Sequence variants of an antibody Fv against a putative oxidoreductase

The target is a putative oxidoreductase from Pseudomonadota, possibly one domain of it.

Target sequence: MATSNVVFITGATSGFGEAAAQVFADAGWSLVLSGRRYPRLKALQDRLVARVPVHIIELDVRDSEAVAAAVASLPADFADITTLINNAGLALSPLPAQEVGAGGLEKR

Starting Fv, with heavy chain (HC) and light chain (LC) each numbered sequentially: VH: QVQLVQSGAEVKKPGSSVKVSCKASGGIFRNDDFHWVRQAPGQGLEWMGIIYLILDTIYYNQRFKGRVTITADESTSTAYMELSSLRSEDTAVYYCARDKDSEFINLGMDVWGQGTLVTVSS VL: DIVMTQTPLSLSVTPGQPASISCRSSQSLRQVNGANALHWYLQKPGQSPQLLIYEASNRFSGVPDRFSGSGSGTDFTLKISRVEAEDVGVYYCMQDIQEPVTFGQGTKLEIK

The two are predicted to dock like this:
Amino acid sequence: MATSNVVFITGATSGFGEAAAQVFADAGWSLVLSGRRYPRLKALQDRLVARVPVHIIELDVRDSEAVAAAVASLPADFADITTLINNAGLALSPLPAQEVGAGGLEKR
Amino acid sequence: QVQLVQSGAEVKKPGSSVKVSCKASGGIFRNDDFHWVRQAPGQGLEWMGIIYLILDTIYYNQRFKGRVTITADESTSTAYMELSSLRSEDTAVYYCARDKDSEFINLGMDVWGQGTLVTVSS
Amino acid sequence: DIVMTQTPLSLSVTPGQPASISCRSSQSLRQVNGANALHWYLQKPGQSPQLLIYEASNRFSGVPDRFSGSGSGTDFTLKISRVEAEDVGVYYCMQDIQEPVTFGQGTKLEIK
């Protein structure tokens, strides 16, 4: 089914993460969007939710236990993550994004 | 250093509209979010709304629904707030304020414009 | 809407003496990282508000160390260890954990 592709994006409301969310939404993927500030996540969800399914999670990626719990508690429609974009991990590094790698793209 | 410079004071008649500008300098305009806050004479601060530039989204305080329009022009690094159907109770100083886009630190509204006095009288 | 309640609404302080301002919120302001979305502002006479304390306890750049903030969840305090003449103005607490953003009523600080 076309709705089986799910991307999980950390740091989703920053410029790079927002751009990734737009690209995957344009491709018809379901989105799991995470970030530290709920109002910004809600704003991004409101823009995209008419196009694709969107789930938001207020999350601090520096807390690895919270990250694991958030993934384990995903709703069934979003639980089978196809691709992870760890954009928030790039924000933890003082290096430019191009020196850290292509946004931390990985499969489950 | 980001600085916010607002348009000058205005005197308006009831029923008219006012559009206040807020020009940002010293940063990357698109990376910031901009709030509008007003203050009636002798009163406290009242939040009017926010534009999230990166997220291309605008939210308004429900108290102003239908009368406030917030916009931005990225080419001039300027945010705008327009208040329509003015009444005498809308006499206030109108502030713009920057909210820095940061994944790790919430500074709130860390930079404010100088304020724009809008006087509504008949 | 989150209601922000400040006490007292007015203070009159002898120069060199401490001052303390309380802010209570109707809901928890604690973000997922443990930091509170609670900020303190000073509006000096005739000026725009200026940020003093962000996330309940962190002094903003250039703010003197006589200002300190504390508290968590729903109960927050701003303290000035030794009030100076330049501290005159109205102090506001503000929450931005959810929209609409809301402010306390303000606490006017005067020198006596």

All structures and effects of sequence changes here are inferred from computed predictions, and none is measured.

1. Scoring D to T at LC position 96 suggests about the same predicted binding as the starting design, which is the first baseline. LC D96, in CDR-L3, forms a salt bridge with target R37, whereas the neutral threonine only grazes target P39. Two backbone hydrogen bonds appear elsewhere, from HC K100 to target R37 and from LC V32 to target E58, and these may offset the lost charge pair. The baseline keeps D96.

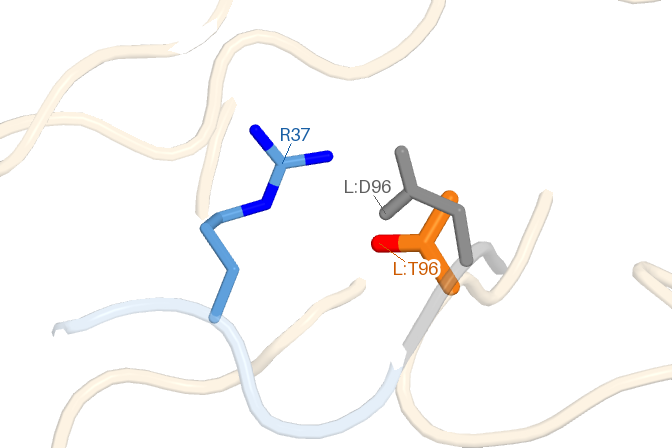
D to T at LC position 96 beside target R37, with the old side chain in gray, the new one in orange and the target's residues in blue. Here and below, any dashes link polar atoms that lie close in one sampled model; the description keeps to bonds found in a majority of the models.

2. With I to S at HC position 54 and L to F at HC position 55, the variant's predicted affinity increases. Both positions lie in CDR-H2. HC I54 rests against target G15 and E18, and serine trades that packing for a backbone hydrogen bond to target R47. HC L55 lies against target T13, E18, R40 and L44; phenylalanine keeps all four and adds target A43, though it loses leucine's backbone bond to target R47. The broader ring may cover this patch more fully, but two simultaneous edits do not let us credit either one. Both enter the baseline.

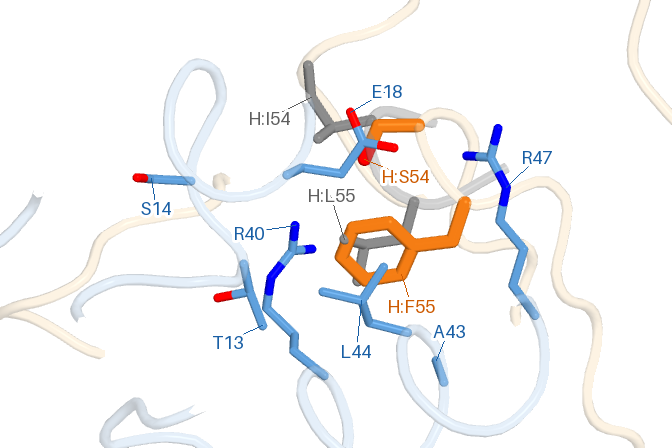
I to S at HC position 54 and L to F at HC position 55, among target T13, E18, R40, A43, L44 and R47.

3. The pairing of Y to I at HC position 52 with F to D at HC position 104 is worth a look, because it greatly impairs predicted binding. In the baseline, HC Y52 in CDR-H2 leans on target R40 and A43, while HC F104 in CDR-H3 only brushes target R36, R62 and A88. The variant cannot be placed reliably on the target, so there are no new contacts to read. Two aromatic rings go at once, and either edit or both could be responsible. Neither is kept.

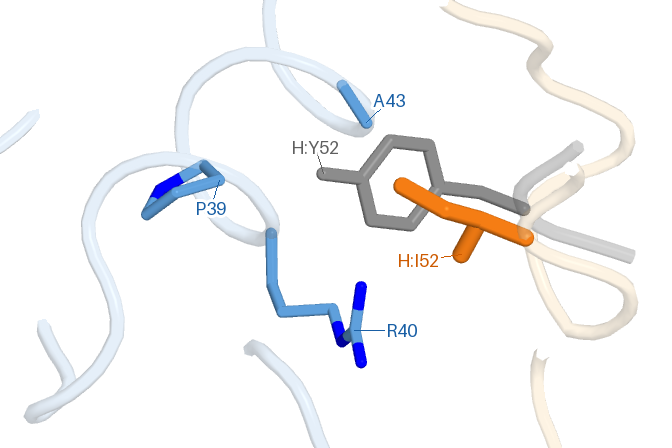
Y to I at HC position 52, near target P39, R40 and A43.

4. E to Y at LC position 55 is predicted to make the Fv a much looser binder than the baseline. LC E55, in CDR-L2, forms a salt bridge with target R36, and with tyrosine there the binding arrangement becomes uncertain. Removing a negative charge beside an arginine is one plausible cause, and the bulk of the ring is another. The glutamate stays.

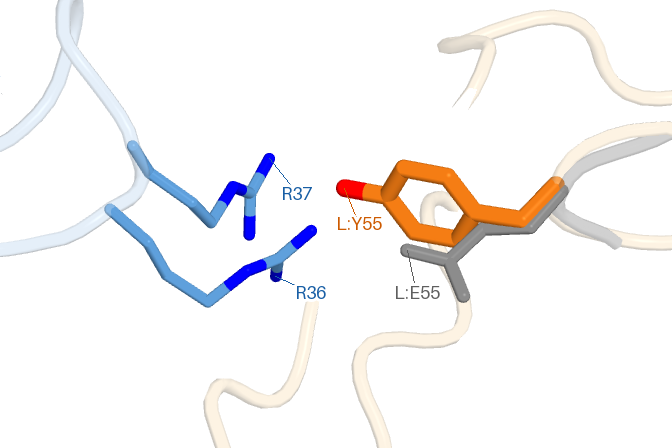
E to Y at LC position 55, with the variant laid onto the earlier design's pose beside target R36 and R37.

5. Here D to G at HC position 101 raises predicted binding by a large margin. HC D101, in CDR-H3, contacts target S14 and R40 and forms a salt bridge with that arginine. Glycine instead makes a backbone hydrogen bond to target R40. Elsewhere, HC D56 gains packing and a salt bridge with target R47, and HC E103 gains a hydrogen bond to the backbone of target T13. HC S54 loses its bond to target R47, while the close approach of HC R30 to that like charge disappears. Removing the side chain may let the loop and its neighbors settle more favorably, so a salt bridge is not automatically worth preserving. G101 joins the baseline.

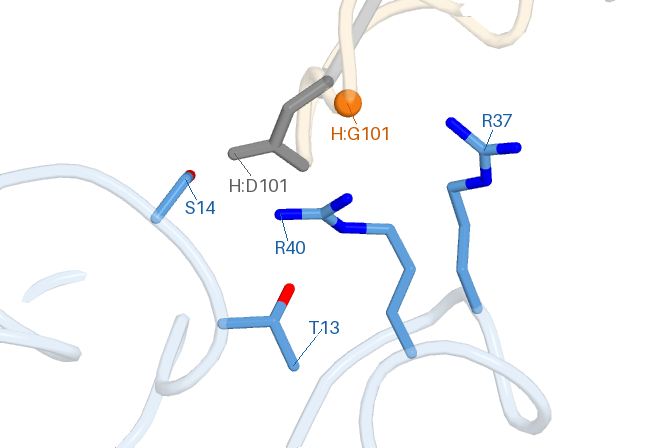
D to G at HC position 101, with target T13, S14, R37 and R40.

6. Our annotation for T to I at HC position 57 is a probably neutral change in predicted binding. HC T57, in CDR-H2, sits against target A43 and hydrogen bonds to its backbone. Isoleucine has no hydroxyl for that bond but spreads over target A43, D46 and R47, while HC D56 stops packing against target R47. Wider packing seems roughly to repay what is lost. The baseline retains T57.

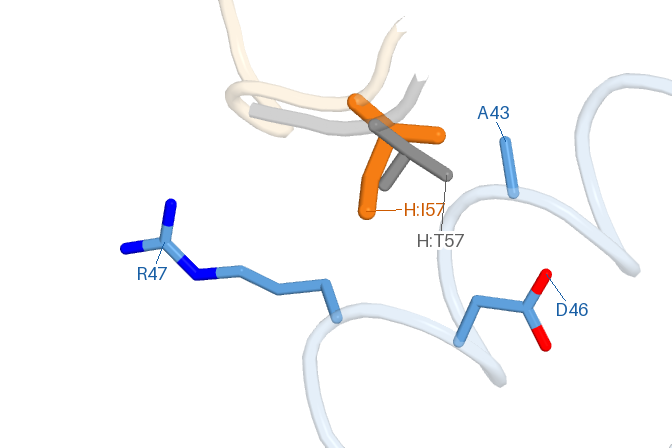
T to I at HC position 57, next to target A43, D46 and R47.

7. Scoring F to Y at HC position 104 suggests essentially unchanged binding in the model. Both residues make a backbone hydrogen bond to target R36, and the added hydroxyl finds no evident partner. HC D56 again loses its packing against target R47, at little apparent cost. A contact made through the main chain can plausibly survive a swap between similar rings. F104 remains in the baseline.

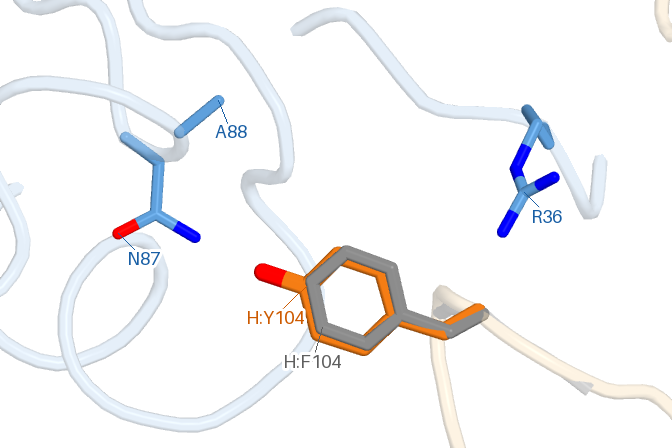
F to Y at HC position 104, with target R36, N87 and A88.

8. With F to I at HC position 55, the variant's predicted affinity decreases sharply. HC F55 spans target T13, E18, R40, A43 and L44, but the isoleucine variant yields no dependable placement. Isoleucine is also hydrophobic, yet it is smaller and branches next to the backbone, so we can infer that reach and shape matter on this patch. The edit is dropped.

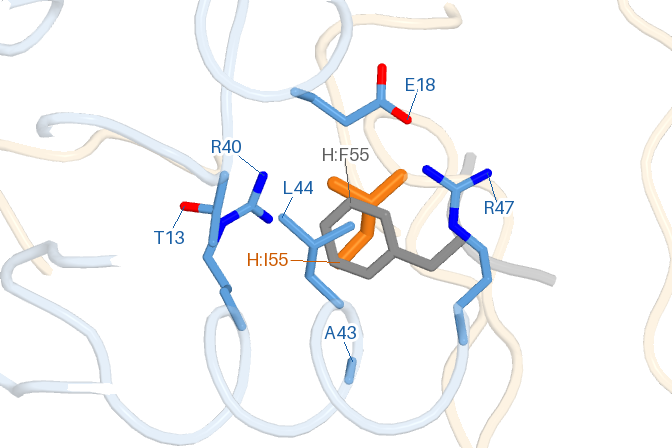
F to I at HC position 55, among target T13, E18, R40, A43, L44 and R47.

9. F to L at HC position 55 deserves a look, because it impairs predicted binding, though less than isoleucine does. Leucine still meets target T13, E18, R40 and L44 and makes a backbone hydrogen bond to target R47, but it misses target A43. Next door, HC S54 switches its hydrogen bond from target E18 to R40. This variant reverses just one edit from variant 2, so it supports a benefit from phenylalanine itself, probably through fuller coverage of the patch. The separate value of HC S54 is unknown. The baseline keeps F55.

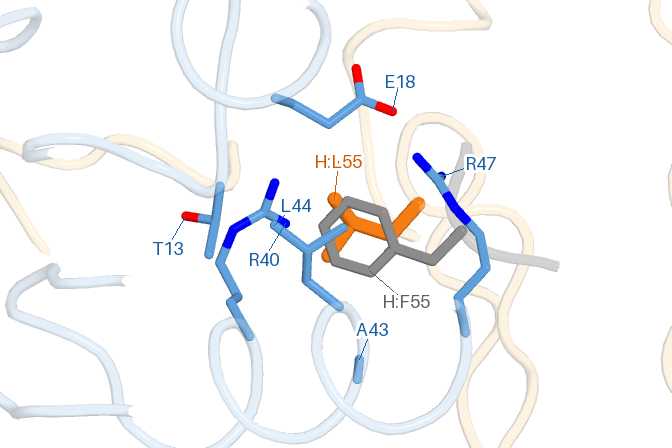
F to L at HC position 55, with target T13, E18, R40, A43, L44 and R47 around it.

10. G to K at HC position 101 is expected to make the Fv a far looser binder than the baseline. Glycine's backbone hydrogen bond to target R40 gives way to glancing contacts with target T13, S14, E18 and R40. HC D99 gains a salt bridge with target R40, which evidently does not compensate. A long side chain may disturb the loop's fit, and its positive charge may also be unwelcome beside an arginine. Glycine is retained.

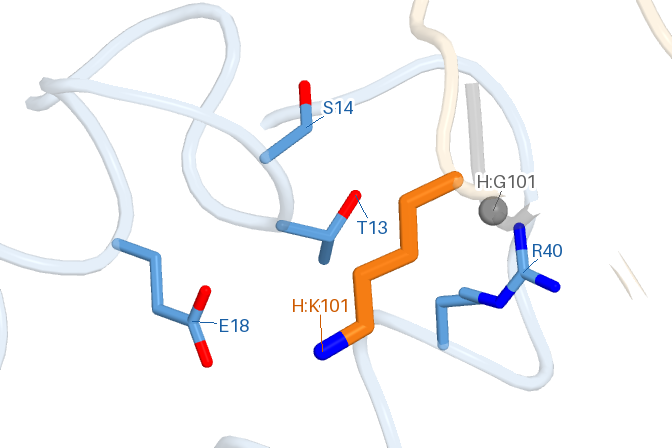
G to K at HC position 101, with the old binder laid onto the new pose near target T13, S14, E18 and R40.

11. Here Y to D at HC position 52 lowers predicted binding steeply. The tyrosine lies against target R40 and A43, and with aspartate the model finds no trustworthy arrangement. An acid might seem a natural partner for arginine, but it cannot supply the broad packing surface of a ring. Losing that surface could also explain variant 3, although the second edit there leaves the matter open. Y52 stays.

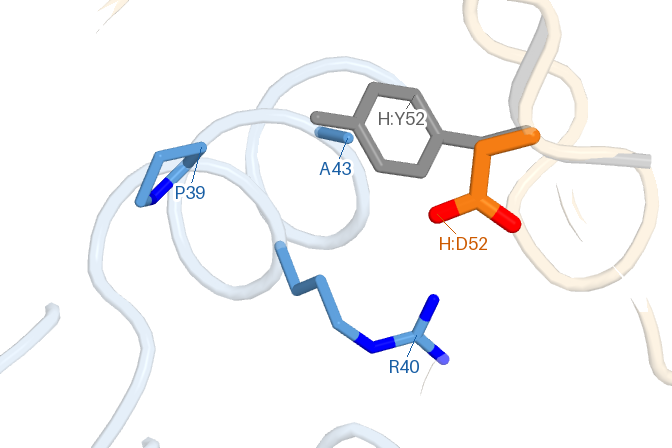
Y to D at HC position 52, with the variant laid onto the earlier design's pose beside target P39, R40 and A43.

12. We annotate N to S at LC position 33 as probably a better binder, according to the prediction. LC N33, in CDR-L1, hydrogen bonds to target R36 and presses against target R36 and D60. Serine keeps the hydrogen bond and the contact with target D60 but no longer packs against the arginine. Its neighbor LC V32 gains a backbone hydrogen bond to target E58, while HC D56 loses packing against target R47. The shorter polar side chain may let CDR-L1 lie more comfortably along the target. S33 is carried into the baseline.

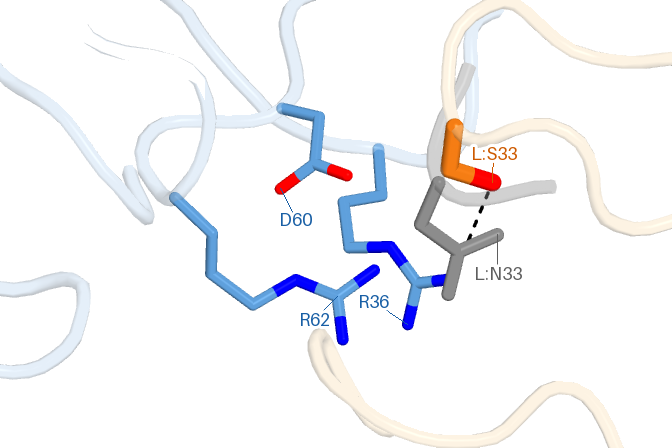
N to S at LC position 33, near target R36, D60 and R62.

13. Scoring E to Y at HC position 103 suggests much poorer predicted binding. HC E103, in CDR-H3, fits against target G11 and T13, with hydrogen bonds to the target T13 side chain and the backbones of target T13 and R36. Tyrosine touches target G11, G35, R36 and A88 and has a backbone bond to target R36, but it gives up target T13. The hydrogen bonds from HC G101 to target R40 and from HC N106 to target R37 also vanish. The glutamate appears to anchor the whole loop in a way that added packing cannot replace, and the baseline keeps it.

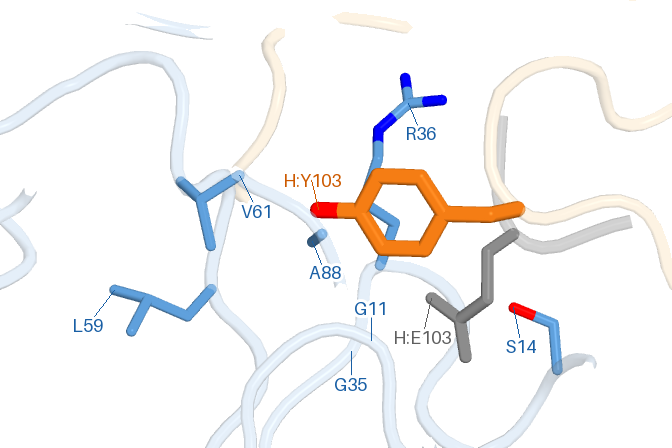
E to Y at HC position 103, among target G11, S14, G35, R36 and A88.

14. With G to R at HC position 101, the variant's computed affinity decreases. Arginine lies against target T13 and R40, loses glycine's backbone bond and brings its positive charge close to target R40. Elsewhere, salt bridges form from HC D99 to target R40 and from LC E55 to target R36, and HC F104 meets target R62. These gains may be why the penalty is milder than that for lysine. The baseline is unchanged.

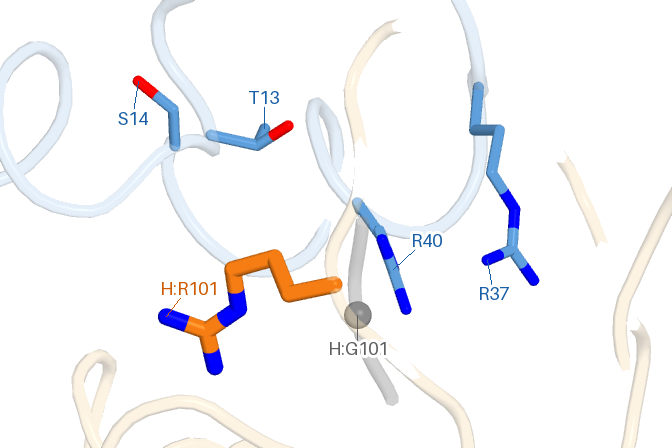
G to R at HC position 101, beside target T13, S14, R37 and R40.

15. G to F at HC position 101 is worth examining, because it severely impairs modelled binding. The ring contacts target T13, S14, R37 and R40, but the backbone bond to target R40 is gone. HC E103 also loses its hydrogen bonds to target T13, and HC N106 its bond to target R37. Acidic, basic and aromatic residues all fare worse than glycine here, so charge alone cannot explain the preference. Limited room or a need for glycine's backbone flexibility fits better. The edit is not kept.

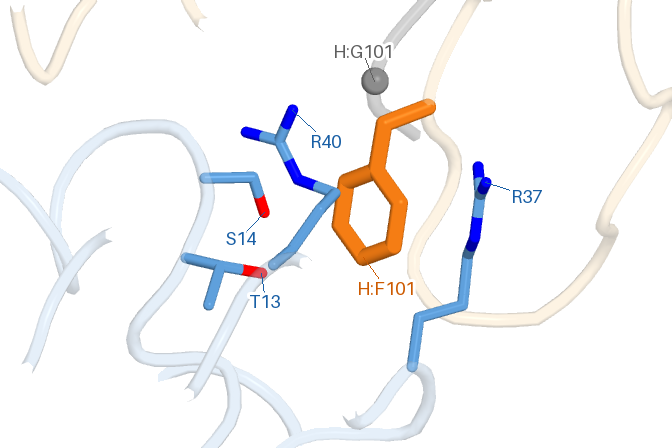
G to F at HC position 101, among target T13, S14, R37 and R40.

16. S to N at HC position 102 is predicted to make the Fv neither tighter nor looser than the baseline. Both residues only skim target R37 from their place in CDR-H3. With so little contact, a modest polar swap plausibly matters little, even between two sensitive positions. The baseline keeps S102.

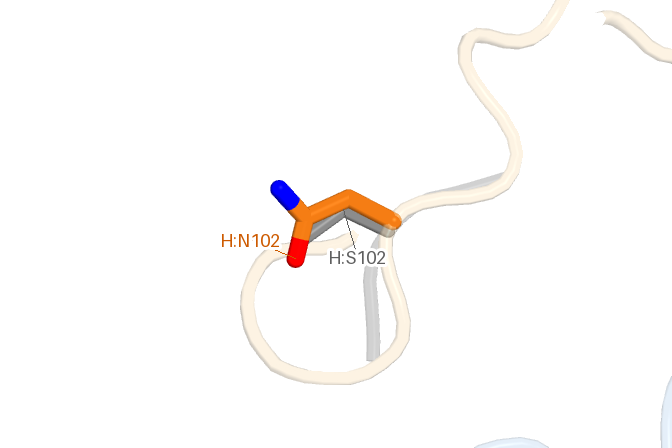
S to N at HC position 102, with no target residue close enough to be drawn.

The best design overall is variant 12, which has a confidently modelled interface and far better predicted binding than the start. It carries I to S at HC position 54, L to F at HC position 55, D to G at HC position 101 and N to S at LC position 33.

Final sequence: VH: QVQLVQSGAEVKKPGSSVKVSCKASGGIFRNDDFHWVRQAPGQGLEWMGIIYLSFDTIYYNQRFKGRVTITADESTSTAYMELSSLRSEDTAVYYCARDKGSEFINLGMDVWGQGTLVTVSS VL: DIVMTQTPLSLSVTPGQPASISCRSSQSLRQVSGANALHWYLQKPGQSPQLLIYEASNRFSGVPDRFSGSGSGTDFTLKISRVEAEDVGVYYCMQDIQEPVTFGQGTKLEIK

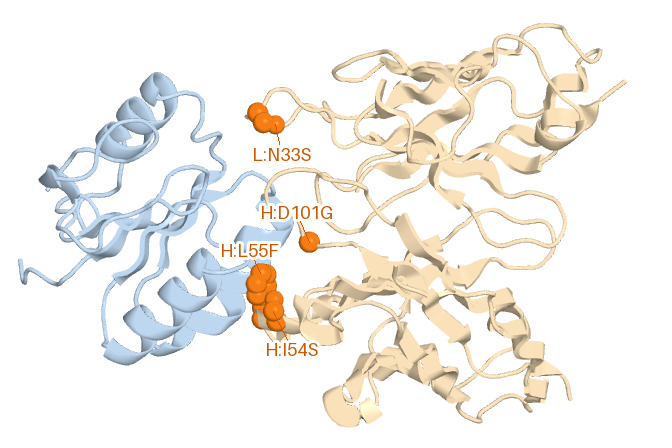
The whole final complex, with the target in pale blue, the binder in pale orange and the side chains that differ from the start as orange spheres.

Against this target, the predictions favor aromatic packing from CDR-H2: HC Y52 on target R40 and A43, and HC F55 across target T13, E18, R40, A43 and L44. In CDR-H3 they favor glycine at HC position 101, bonding through its backbone to target R40, and glutamate at HC position 103, bonding to target T13 and R36. Near target R36 they prefer a small polar serine at LC position 33, and glutamate over tyrosine at LC position 55, although that glutamate's salt bridge is absent from the final model.

Acidic residues meet the target's arginines in the final interface: HC D33 pairs with target R40, HC D56 with target R47, and HC D99 and LC D96 with target R37. Not every pair appears essential, since LC position 96 tolerates threonine. HC positions 57, 102 and 104 also accept the single edits tried, without gain. The changes to avoid, as modelled, are removing the rings at HC positions 52 and 55, placing a charged or bulky side chain at HC position 101, and replacing HC E103 or LC E55 with tyrosine.